Scientist: The target is a Zn-ribbon domain-containing OB-fold protein from Alphaproteobacteria: MSDRVVSFGEVSPESEAFWNAAKEGKFLVKKCKSCNKVHWYPRAICPFCMSPDTEWVPGAGRGKIYSYSHMARAGVTIAYVTLEEGPSMMTNIVDCDPAALKIGQLVKLVFKPSDKGYPVPMFTPS

The starting design is a 94-residue minibinder: GRIERARRELRRAYEFLRAAFEQMIRNVRDDAERRRDLERMLQILQDGYEELMRAIPRGQAELVREVARGVEADVLIPLPLSAVISRVVAELRQ

The two are predicted to dock like this:
């Protein structure tokens, strides 16, 4: 179990629903209704086709490690994780031995507390 | 003062993320597609960092937030940069 609480930045209008859902243990992703692509980080306008016609949908909370970096002096592992829904997101890999991590490894979402009351989506080996 | 502190915080965050990207790129050096993708993201981060470093001495708190949001969306980094930017913006507004 990590001894440290994650530093949280701020909630924006575009991300408000995501963070409120996170408080209830729910992981949302944004899907464009015009081009049907899912994107991350949440935006009001689809970054692929520029349509404002987007909706929040439940994310599976599953993905694969795209690449990672274990920052030993900081005690954190930063990674890009490619979600089942398509997009990649930068996150932390937690609750594991970083030396055992592999590119392409299956990971699942775990929420970790932050210093402002918003749980933060992180990932752990499946 | 406040400007120097804000610039130091941003520089530290950038250097930390740059180091993380460099190792991520090394971990996929035999995968040309992933390597180029990560290199592109690192370039976007670097360009945004340079723009932020110009905006901070001018006290442009809202510009700093907007540039940072653009970088975070393009390189998909909500956590490490967002926390630092929130603190930097708070420093500029004081």

How does it sit?

Colleague: Binder helices 1 and 2 cover the target's strands around Tyr66, Met71 and Tyr80. The loop after helix 3 runs along target Met90 and Trp40, while helices 3 and 4 reach the target's N-terminal loop. Every structure and outcome here is computed rather than measured.

Scientist: Would the first step, F16L/N27I/M41V, compromise the hold on the target?

Colleague: Yes, the predicted hold loosens. In helix 1, Phe16 rests against target Met71, Ala74 and Ile78, whereas the smaller leucine only grazes Met71. Ile27 trades a hydrogen bond to target Tyr68's backbone for nonpolar contact.

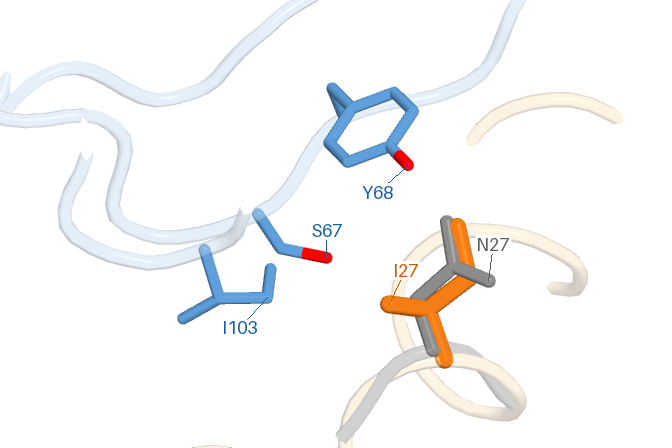
N27I near target Ser67, Tyr68 and Ile103, with the old side chain gray, the new orange and target residues blue. These views use one predicted model apiece and draw its polar contacts as dashes; the discussion ignores those that don't recur across predictions.

Scientist: Would Q23L/L38Q/V75S disrupt binding?

Colleague: Yes, modelled binding suffers. Leu23 cannot hydrogen-bond to target Ser69. In helix 2, Gln38 bonds to target Ser67 but leaves Tyr66, putting a polar group where leucine probably suits the aromatic surroundings better.

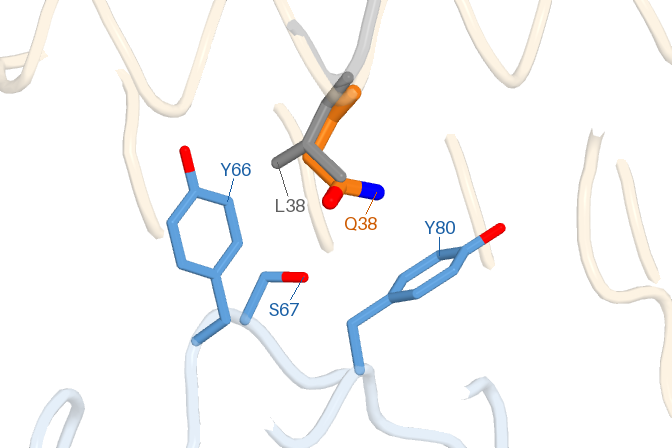
L38Q with target Tyr66, Ser67 and Tyr80.

Scientist: How does A20V/Q23N/N27P change binding?

Colleague: It leaves predicted binding about as is. Val20 extends from target Met71 to Ser69 and Ile78, and Asn23 keeps the Ser69 hydrogen bond. Pro27 loses its target contact, so gains and losses may cancel.

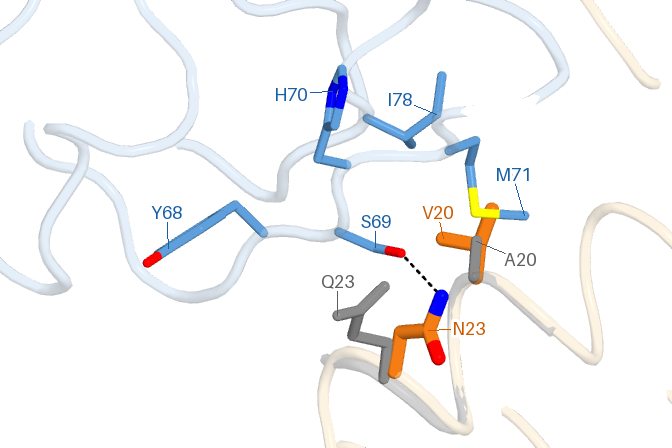
A20V and Q23N near target Ser69, Met71 and Ile78.

Scientist: Does F21Y/N27D/V75I reduce affinity?

Colleague: No, computed affinity hardly moves. In helix 1, Tyr21 adds a hydrogen bond to target Tyr80, while Asp27 loses the one to Tyr68. Ile75 still bonds to target Tyr80 through its backbone, which needs no particular side chain.

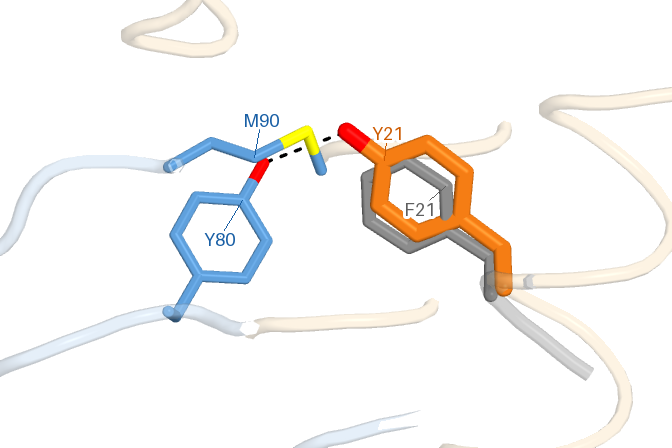
F21Y with target Tyr80 and Met90.

Scientist: Is F16Y/A20E/Q23V stronger or weaker?

Colleague: Weaker, by prediction. Tyr16 fails to settle on the nonpolar patch that phenylalanine covers. Glu20 bonds to target Ser69 in place of residue 23, but brings charge beside Met71 and Ile78, which may be costly.

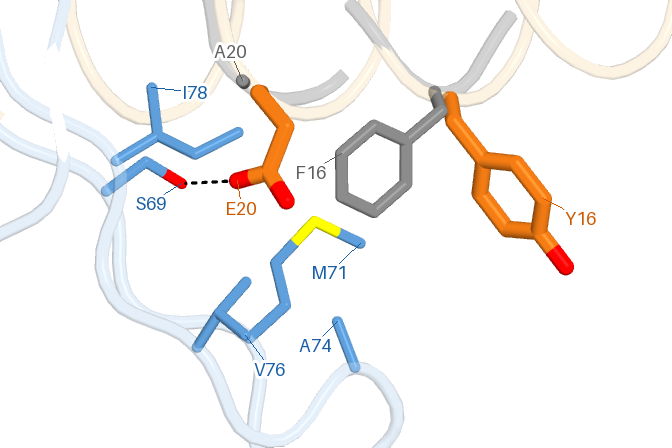
A20E and F16Y near target Ser69, Met71, Ala74 and Ile78.

Scientist: Is binding lost with L76H/P78T/S86T?

Colleague: No, predicted binding gains, and this becomes the parent sequence. In the loop, His76 gives up leucine's contact with target Tyr80 but meets Trp40 and hydrogen-bonds to Ser88's backbone. Thr78 and helix 4's Thr86 keep their predecessors' partners. The new bond may help, though no mutation is isolated.

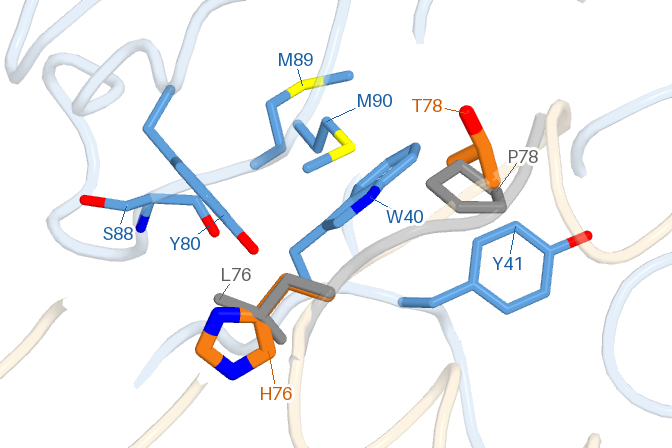
L76H and P78T near target Trp40, Tyr41, Ser88 and Met90.

Scientist: Would A19G/F21Y/A83I compromise the hold?

Colleague: Yes, it is expected to slacken. Tyr21 again bonds to target Tyr80 and Ile83 adds target Phe8, but binder Thr78 leaves target Trp40 and Tyr41. Glycine may also destabilize helix 1.

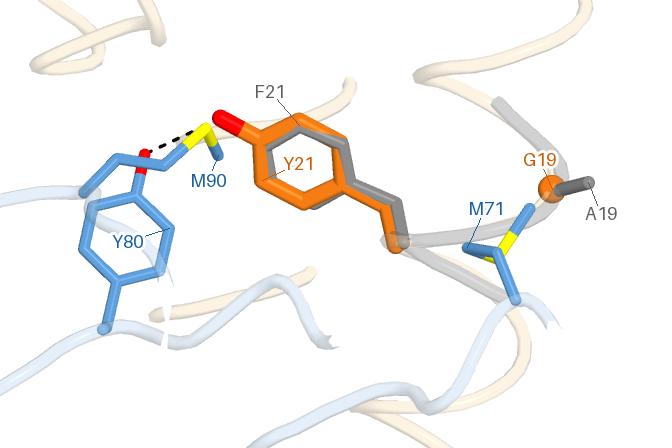
F21Y and A19G near target Met71, Tyr80 and Met90.

Scientist: Would M24E/R34E/I77R disrupt binding?

Colleague: Yes, severely in the prediction, and no reliable pose emerges. In the parent sequence, helix 1's Met24 nestles against target Ser67, Tyr68, Ser69 and Tyr80, Arg34 in helix 2 lies on Tyr66, and loop Ile77 touches Met90. Burying a charge at 24 is one plausible cause.

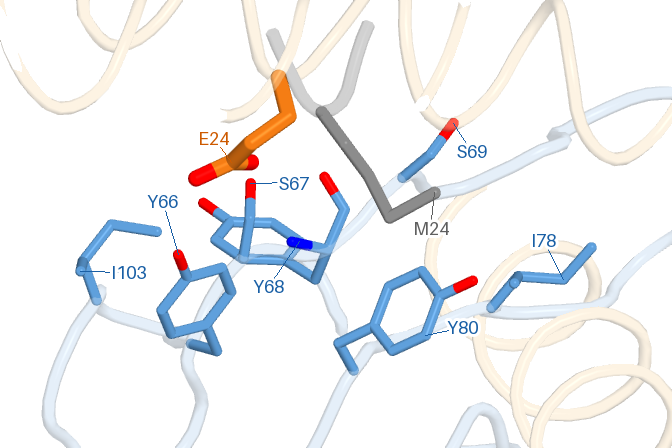
M24E laid onto the earlier design's pose, near target Ser67, Tyr68, Ser69 and Tyr80.

Scientist: What does Q23M/R34E/R65Y do to binding?

Colleague: It sharply erodes predicted binding. Met23 stays against target Ser69, but Tyr65 forfeits helix 3's salt bridge to target Glu10. Glu34 still touches target Tyr66, yet loses arginine's hydrogen bond to its backbone. R34E is shared with the previous step, making it a suspect.

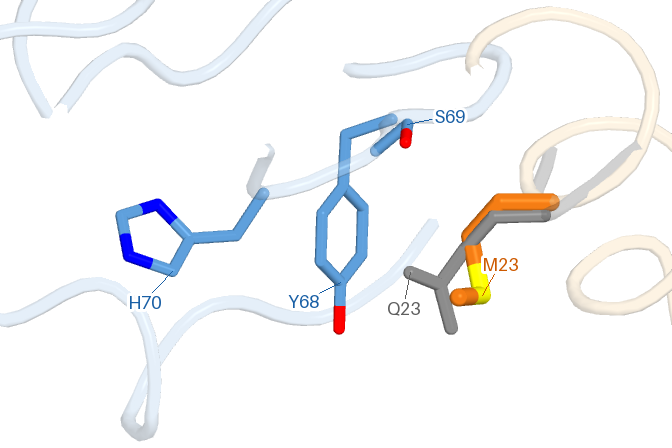
Q23M with target Tyr68, Ser69 and His70.

Scientist: Does Q23E/I77D/L79F reduce affinity?

Colleague: No, it raises computed affinity, giving a new parent sequence. Glu23 hydrogen-bonds to target Ser69, and Asp77's backbone to Trp40. In the loop, Leu79 touches target Phe8 and Val120, whereas the larger phenylalanine spans Val6, Thr91, Asn92, Val120 and Met122. Binder Glu72 also gains a bond to target Tyr41. The credit can't be divided.

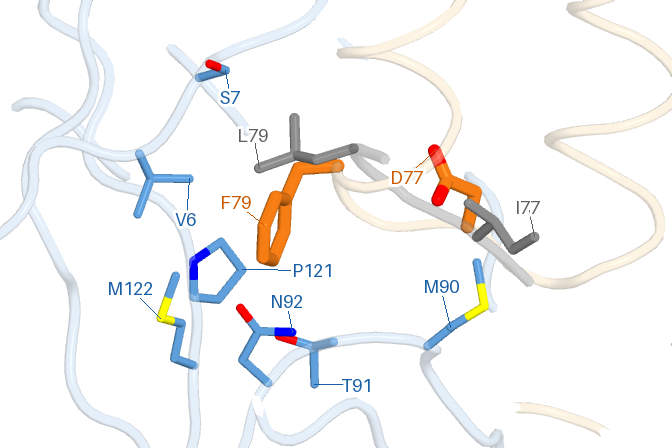
L79F and I77D near target Val6, Met90, Thr91, Asn92 and Met122.

Scientist: Stronger or weaker with N27Y/H76S/L81Y?

Colleague: Weaker, as modelled. Ser76 touches only target Met89, losing histidine's bonds to Trp40, Ser88 and Met90, which probably loosens the loop. Tyr27 replaces the bond to target Tyr68 with packing, and Tyr81 finds no lasting partner.

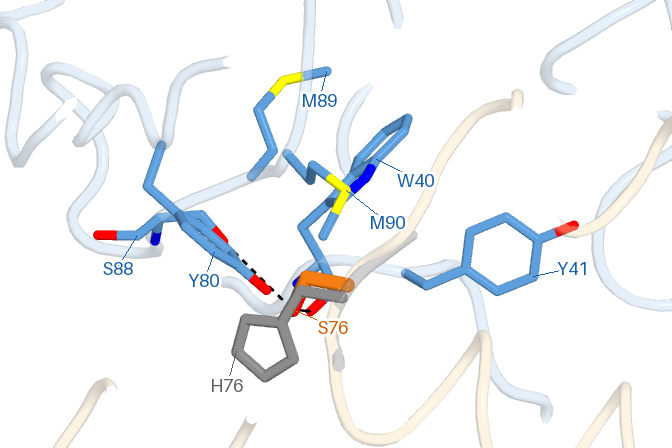
H76S near target Trp40, Ser88, Met89 and Met90.

Scientist: Is binding lost with F16W/N27Y/D77V?

Colleague: Yes, predicted binding declines. The bulkier Trp16 shifts from target Ala74 to Val76, and Tyr27 again lacks the Tyr68 bond. Val77 drops the backbone bond to target Trp40, perhaps because the loop changes shape.

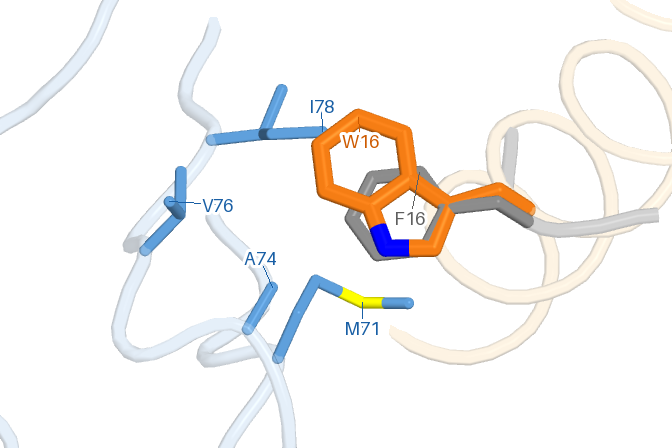
F16W with target Met71, Ala74, Val76 and Ile78.

Scientist: Would R65L/H76S/D77F compromise the hold?

Colleague: Yes, a looser hold is predicted. This time Ser76 keeps bonds to all three of histidine's partners, but Phe77 loses its own to target Trp40. Both Leu65 and binder Arg69 lose salt bridges to target Glu10, a likely cost.

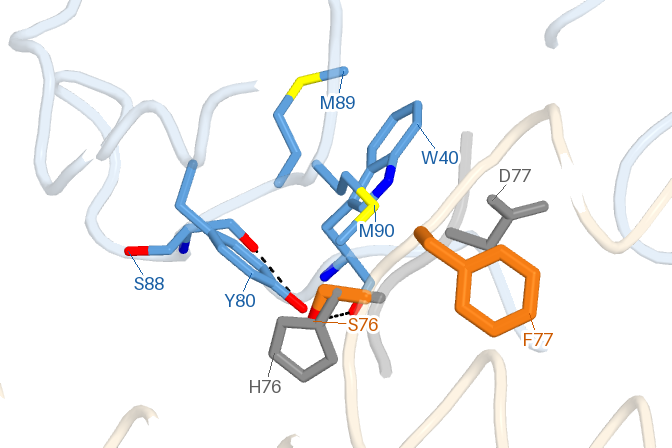
H76S and D77F near target Trp40, Ser88 and Met90.

Scientist: Would A20I/M41F/F79N disrupt binding?

Colleague: No, modelled binding looks about the same. Ile20 adds target Ser69 and Ile78, and helix 2's Phe41 leans on Tyr80. Asn79 exchanges much of the ring's packing for hydrogen bonds to the backbone of target Ser7 and Gly9, which may compensate.

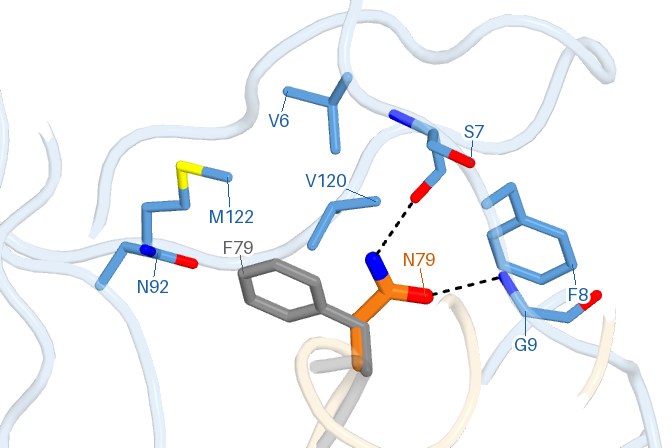
F79N near target Ser7, Phe8, Gly9 and Val120.

Scientist: How does R34Q/D77I/S82P change binding?

Colleague: It erodes predicted binding, although Gln34 preserves arginine's contacts with target Tyr66. Ile77 loses the bond to target Trp40, and in helix 4, proline cannot donate Ser82's hydrogen bond to target Glu10's backbone.

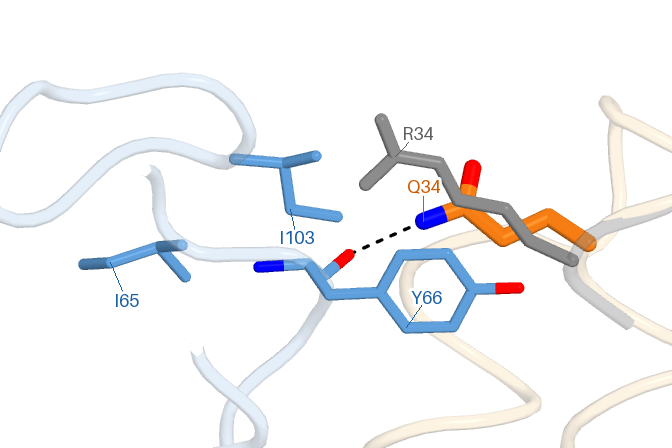
R34Q with target Ile65, Tyr66 and Ile103.

Scientist: Does L17M/A20N/E33L reduce affinity?

Colleague: Yes, computed affinity falls. Met17 gains packing on target Ile78 and Met90, and Leu33 stays peripheral. Asn20 bonds to target Ser69 as binder Glu23 lets go. As with glutamate, a polar group here may sit poorly beside target Met71 and Ile78.

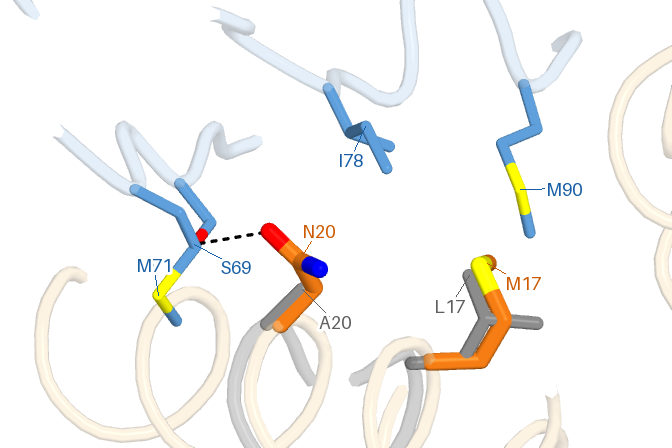
A20N and L17M near target Ser69, Met71, Ile78 and Met90.

Scientist: Is F16I/M41V/H76N stronger or weaker?

Colleague: Much weaker, by prediction. Ile16 keeps only target Met71, and Val41 remains marginal. Asn76 retains bonds to target Ser88 and Met90, but residues 76 and 77 both lose theirs to Trp40. Weakening two separate patches may explain the large drop.

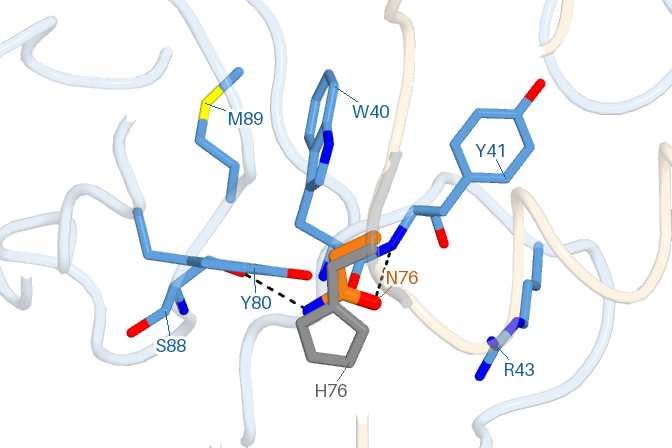
H76N near target Trp40, Ser88 and Met89.

Scientist: Which design comes out best?

Colleague: The one carrying L76H/P78T/S86T and Q23E/I77D/L79F, with a confident modelled interface and far better predicted binding than the start: GRIERARRELRRAYEFLRAAFEEMIRNVRDDAERRRDLERMLQILQDGYEELMRAIPRGQAELVREVARGVEADVHDTFPLSAVITRVVAELRQ

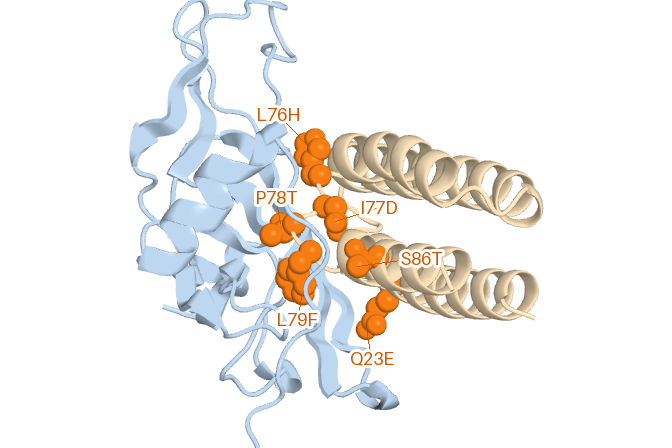
The final complex, target pale blue and binder pale orange, with side chains that differ from the start as orange spheres.

Scientist: So what does this target want from a binder?

Colleague: Mutations come in threes, so individual preferences are inferred. In helix 1, the predictions favor Phe16 on the target's Met71 patch, a nonpolar residue at 20, Met24 against the strands, and a hydrogen-bonding side chain at 23 for target Ser69. They also favor Arg34 and Leu38 on target Tyr66, and Arg65 opposite target Glu10.

In the loop, they favor His76, Asp77 and Thr78, which bond to target Trp40, Ser88 and Met90 largely through backbone atoms. Position 79 takes a well-packed phenylalanine or, apparently, a hydrogen-bonding asparagine. They argue against replacing Phe16 or Arg65, against polar residues at 20, bulky ones at 27 and nonpolar ones at 77, and against glutamate at 24 or 34.